The target is an EFR1 family ferrodoxin from Eubacteriales, possibly just one domain of it.

Target sequence: MLFYFTGTGNSLFVARQIEEHPISIPQVIHQENLEFSAERIGVAAPIYGHEVPPMVKEFLKRGTFHTDYFYMVLTYGNRHGGAAELAKQLCDECGIAVRYINVIQMVDNWLPGFVKRYARPRRFD

Starting nanobody, numbered sequentially along the chain: QVQLQESGGGLVQAGSSLRLACAATGSTISNRAVGWYRQAPGKQRGMVAIILTSGSLNYADSVKGRFTISRDNAKNTVYLQMNSLKPEDTATYYCHAGDLGRRIVVNGAGGYWGQGTQVTVSS

Every structure here is a computed model, and every binding outcome is a prediction drawn from such models, not a measurement.

The starting nanobody is the initial template, and the first candidate swaps T53Y in CDR2 and R103F and V105W in CDR3. T53 hydrogen-bonds to target E35, R103 bonds to the target backbone at L60, K61, G63 and C94, and V105 rests against target F70 and I96. The candidate ranks lower and cannot be placed reliably, so it is dropped. Phenylalanine cannot donate arginine's hydrogen bonds, though any of the three rings could be responsible.

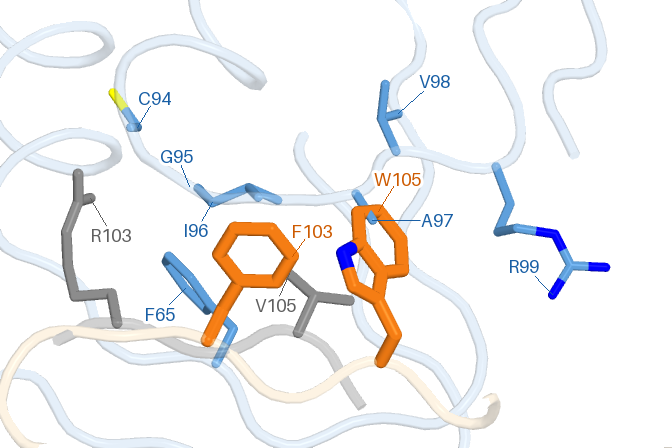
R103F and V105W overlaid on the template's pose near target F65, C94 and I96, with old side chains gray, new ones orange and target residues blue. In every panel, a dashed line is a polar contact in that particular model; only those that persist from model to model count as bonds in the text.

I50N and V105K alter the CDR2 isoleucine lying against target H66 and the valine beside target F70 and I96. Predicted binding is reduced, and the pose becomes uncertain. A charged lysine probably suits those hydrophobic neighbors poorly, and asparagine removes nonpolar surface too.

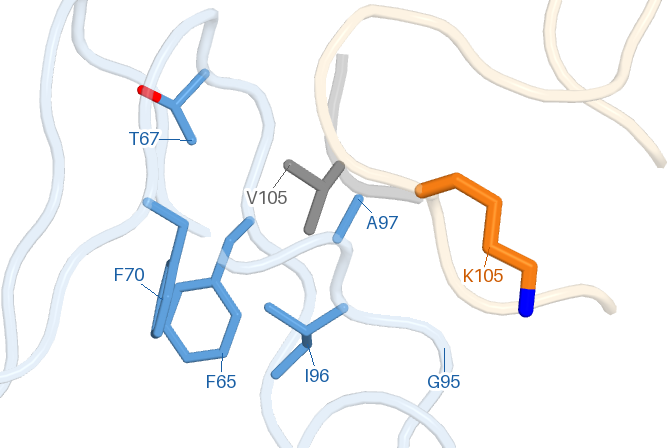
V105K near target F65, F70 and I96.

The next pair is I50V, beside target H66, and V106I, at a CDR3 position touching target D68. It scores below the template, without a dependable pose. The contacts do not explain why such conservative swaps lose.

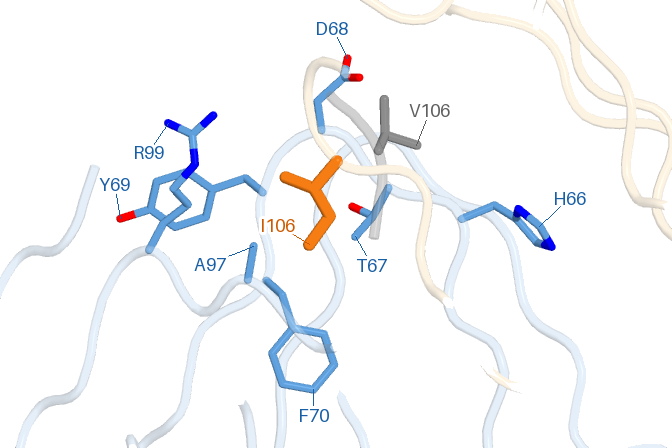
V106I near target D68, F70 and A97.

N58R replaces a CDR2 asparagine bonded to the backbone of target S37, while I104F replaces a CDR3 isoleucine that only grazes target T64, F65 and H66. This candidate ranks lower, its placement unresolved. Arginine may be too long to reproduce the asparagine's bond, or the ring may not fit.

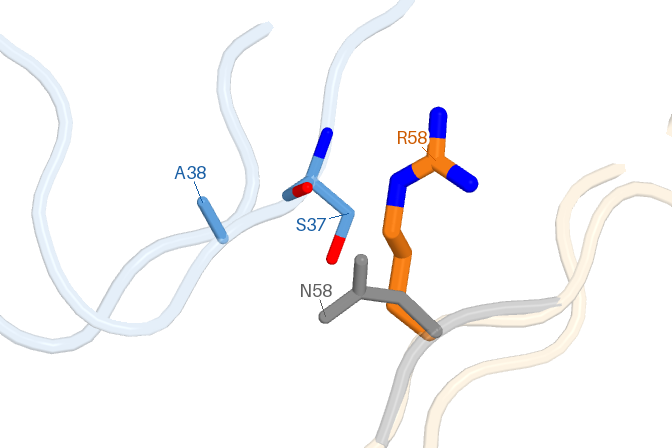
N58R overlaid on the template's pose beside target S37 and A38.

I50V returns with L57P in CDR2 and G98S in CDR3. I50 touches target H66, while the other two have no lasting target contact. Predicted binding is improved, and this becomes the template. V50 now meets target S37, binder A33 takes up contact with target H66, and binder N107 reaches target D68. P57 and S98 still make no steady contact, but may help by restricting loop flexibility. No single swap can be credited.

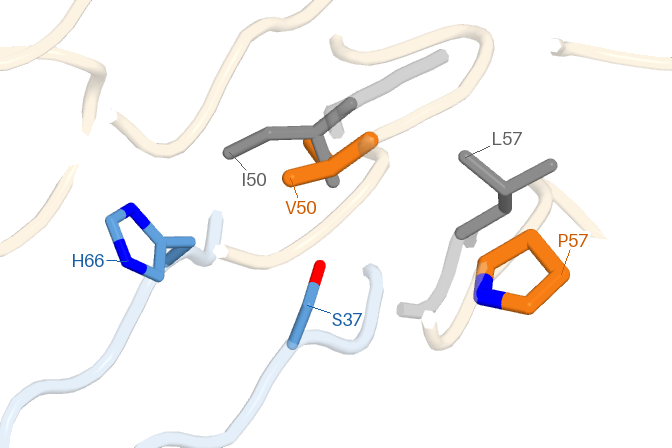
I50V and L57P with target S37 and H66.

A33Y enlarges the CDR1 alanine against target H66, and R103S shortens the arginine bonded to the target backbone. The candidate scores far below the template, and its pose is unreliable. Serine probably cannot reach the arginine's partners, and tyrosine may crowd the histidine.

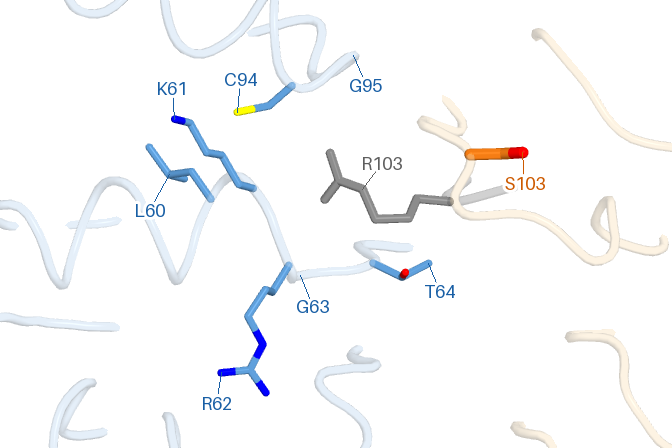
R103S overlaid on the template's pose near target L60, K61, G63 and C94.

L52R, R103W and I104L come together. L52 in CDR2 lies across target E35, F36, S37 and H66, R103 holds its backbone bonds, and I104 brushes target F65. The ranking falls far lower, with no trustworthy complex. Losing both the leucine's packing and the arginine's bonding is a plausible cause.

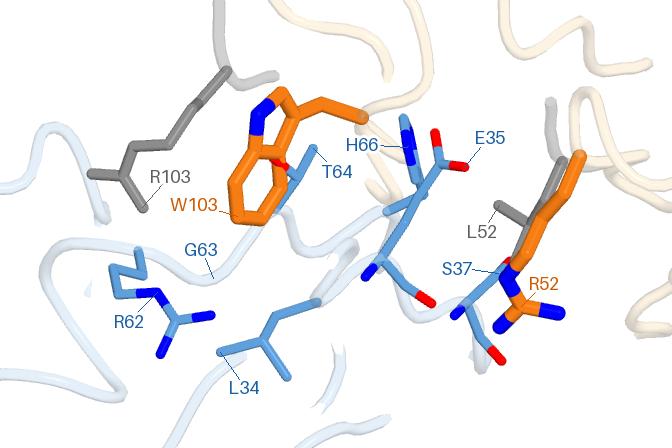
R103W and L52R overlaid on the template's pose near target E35, S37, T64 and H66.

I104V alone trims the residue brushing target F65. It ranks higher and is carried forward. V104 nestles against target F65, G95 and I96, so the shorter side chain makes fuller contact. In this template it probably lets the loop settle closer to the hydrophobic patch.

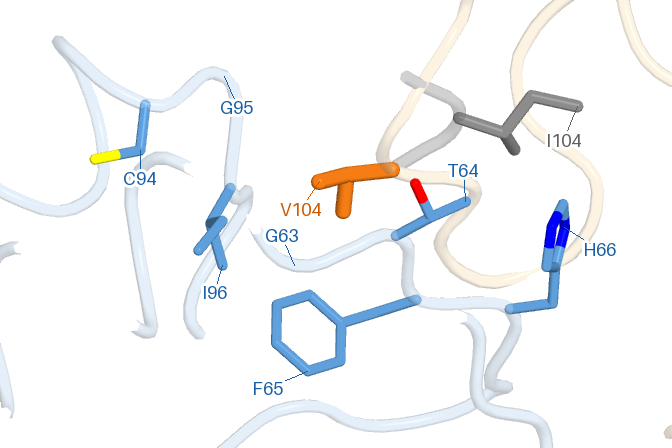
I104V near target F65, G95 and I96.

N58H and V106F change the asparagine touching target S37 and A38 and the valine that now sits against target A97. Predicted binding is greatly reduced, and no clear pose emerges. Histidine may miss the bond to the S37 backbone, and phenylalanine may be too bulky.

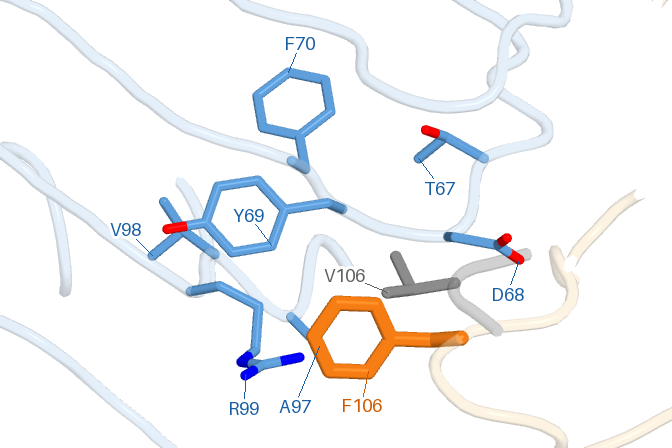
V106F overlaid on the template's pose near target F70, A97 and R99.

V106Y changes only the valine against target A97. The candidate ranks lower and is set aside. Yet Y106 touches target T67 through F70, A97 and R99, and hydrogen-bonds to the backbone of F70, A97 and R99. More contacts do not guarantee a better design. Fitting the ring may carry a cost that these contacts do not reveal.

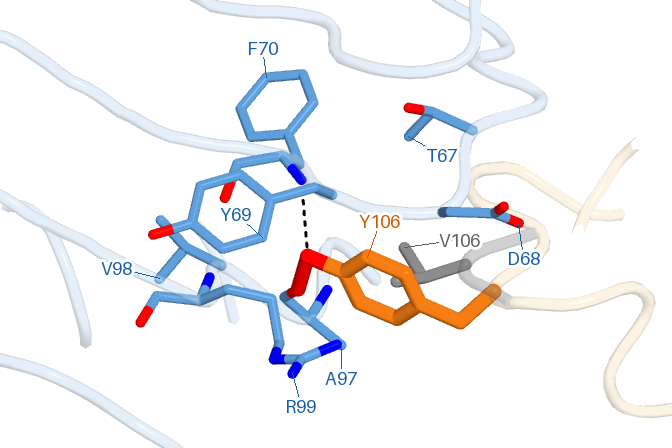
V106Y among target D68, F70, A97 and R99.

Three CDR3 swaps follow: S98A, V104T and N107G. S98 skims target H66, V104 occupies the hydrophobic patch, and N107 pairs backbone to backbone with target T67 while touching D68. The result scores far below the template. A98 still skims H66, but T104 only grazes target T64 and F65, and G107 loses the backbone pairing. Binder M47, in the framework, trades target T67 for E39. A polar hydroxyl in the patch and a flexible glycine could each loosen the loop.

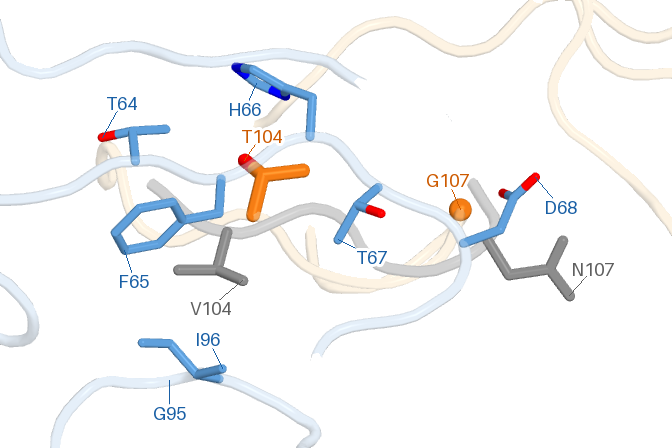
V104T and N107G near target F65, T67, D68 and I96.

N58R and N107R replace the asparagines bonded to the backbone of target S37 and T67, respectively. This candidate ranks far lower. R58 still touches S37 but loses the bond. R107 keeps its pairing with T67 but comes near target R99, where like charges may repel. Despite some added packing elsewhere, binder R103 also loses a backbone pairing with target F65 that the template has.

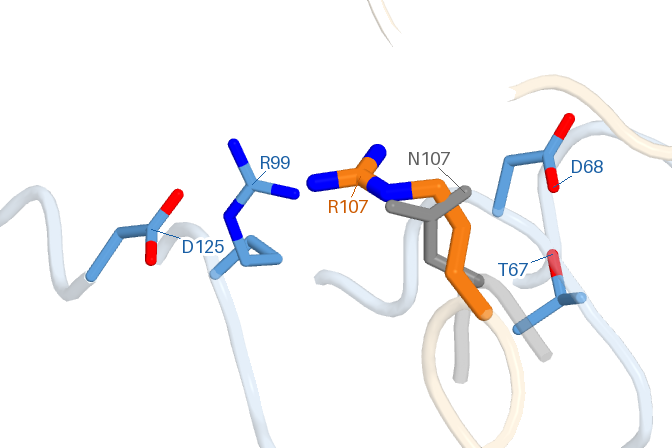
N107R near target T67, D68 and R99.

N107Y alone alters the asparagine at target T67 and D68. Predicted binding is sharply reduced. Y107 still touches D68, but the T67 pairing disappears. Binder M47 leaves target A38 and T67, and binder R103 loses its bond to target L60. The ring appears to disturb the interface well beyond its own position.

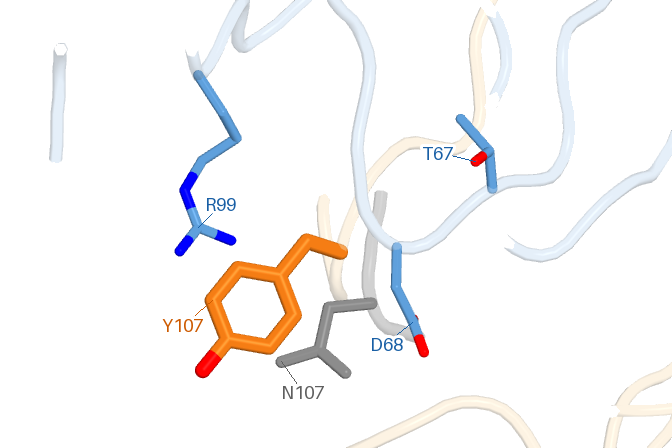
N107Y beside target T67, D68 and R99.

L52A shrinks the leucine spanning target E35 to S37 and H66, and R103K replaces the arginine bonded to the target backbone. The pair scores far below the template and cannot be positioned with confidence. Lysine keeps the charge but lacks arginine's broad array of hydrogen-bond donors, which may matter, as may the packing lost with alanine.

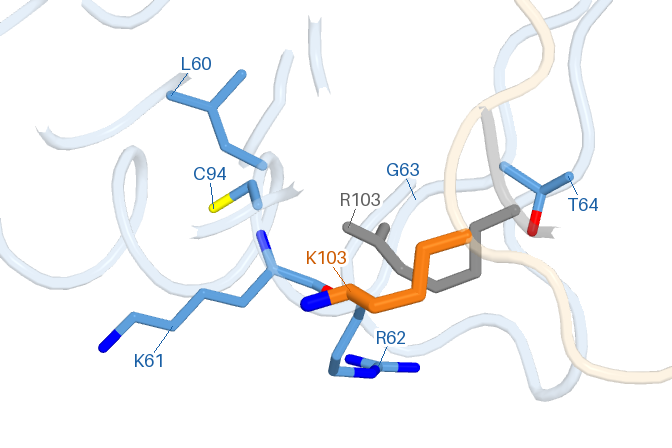
R103K near target L60, K61, G63 and C94.

S54G, R103Q and N107H change a CDR2 serine that lightly contacts target N33 and E35, along with the two CDR3 residues paired with target F65 and T67. The candidate ranks far lower, with its pose in doubt. Glutamine and histidine can form hydrogen bonds, but perhaps not with the geometry needed here.

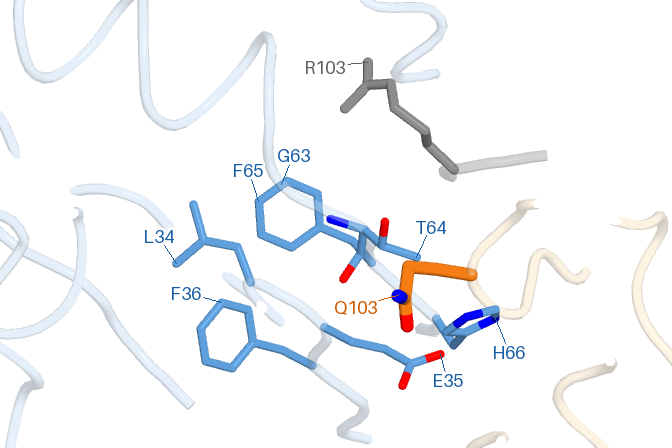
R103Q overlaid on the template's pose near target G63, T64 and F65.

G101R changes a CDR3 glycine with no steady target contact, and V106I extends the valine against target A97. Predicted binding is improved, making this the new template. R101 forms no steady contact either, I106 stays against A97, and binder N107 gains a bond to the backbone of target D68. The pair may seat the loop better. V106I was part of a losing candidate earlier, so a swap should be judged with its companions and template.

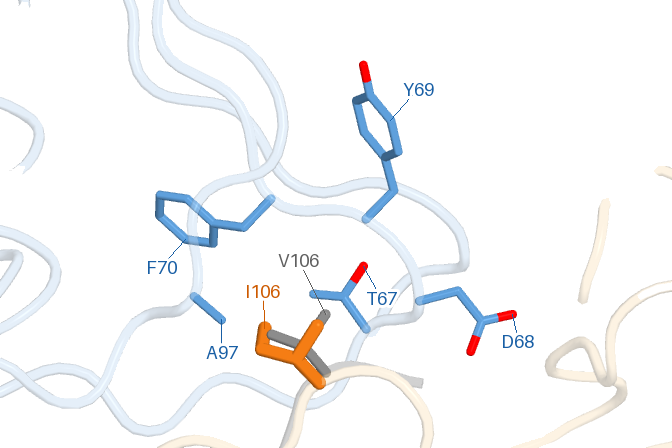
V106I near target D68, F70 and A97.

R103Y and N107Y replace an arginine now bonded to the backbone of target K61 and F65 and an asparagine bonded to target T67 and D68. The ranking is far lower, and the complex is poorly defined. N107Y was already costly alone, so the share due to R103Y is unclear.

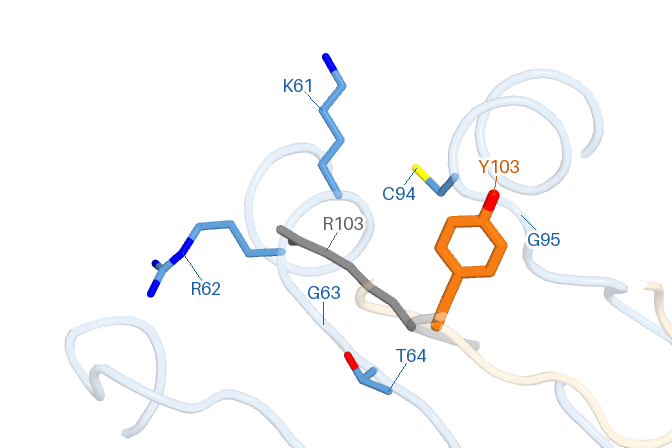
R103Y near target K61, G63, T64 and C94.

L52I reshapes the leucine across target E35 to S37 and H66, while V104I restores isoleucine against target F65, G95 and I96. This candidate scores above the template and replaces it. I52 keeps only the contact with E35, so added packing there does not explain the gain. I104 retains the valine's partners, which the original isoleucine at most grazed. The altered loop may now accommodate it, though the two swaps cannot be separated.

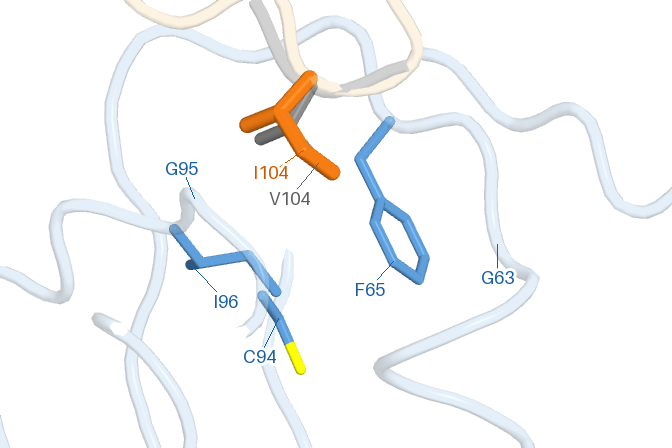
V104I near target F65, G95 and I96.

That template is the best design overall. It carries I50V, L52I, L57P, G98S, G101R and V106I, ranks far higher than the starting nanobody, and has a confidently predicted interface.

Final sequence: QVQLQESGGGLVQAGSSLRLACAATGSTISNRAVGWYRQAPGKQRGMVAVIITSGSPNYADSVKGRFTISRDNAKNTVYLQMNSLKPEDTATYYCHASDLRRRIVINGAGGYWGQGTQVTVSS

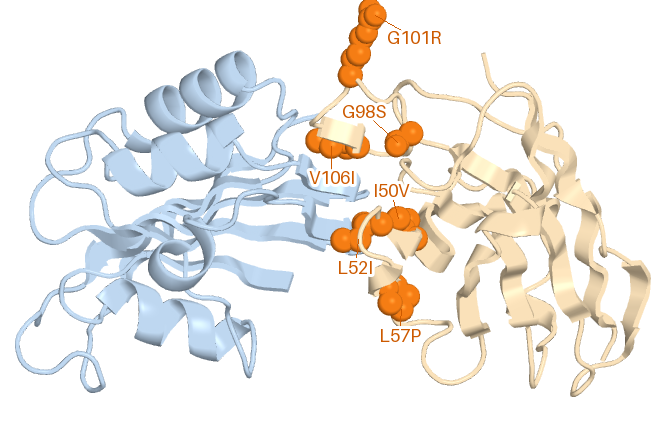
The whole final complex, with the target pale blue, the binder pale orange and side chains that differ from the start as orange spheres.

Against this target, the predictions favor a CDR3 that runs alongside the target backbone, with binder R103, V105 and N107 pairing with target F65 and T67. Position 103 appears to need arginine, which also bonds to the backbone of target L60, K61, G63 and C94. Every candidate replacing it ranks lower, although each carries other swaps. Position 107 favors a compact asparagine that bonds to target D68. Between them, the predictions favor branched hydrophobic residues: valine or isoleucine at 104 against target F65, G95 and I96, valine at 105 against H66, and isoleucine or valine at 106 by A97.

Outside CDR3, the favored design keeps binder T53 and N58 for hydrogen bonds to target E35 and S37, modest nonpolar side chains at 33, 50 and 52, and framework contacts from M47 to target A38, T67 and D68 and from D61 to target E39 and R40. The predictions argue against aromatic rings at 106 and 107 and, less directly, against polar or charged residues at 104 and 105 or arginine at 58 and 107. They favor small adjustments that preserve the backbone hydrogen bonds over large side chains that merely add contacts.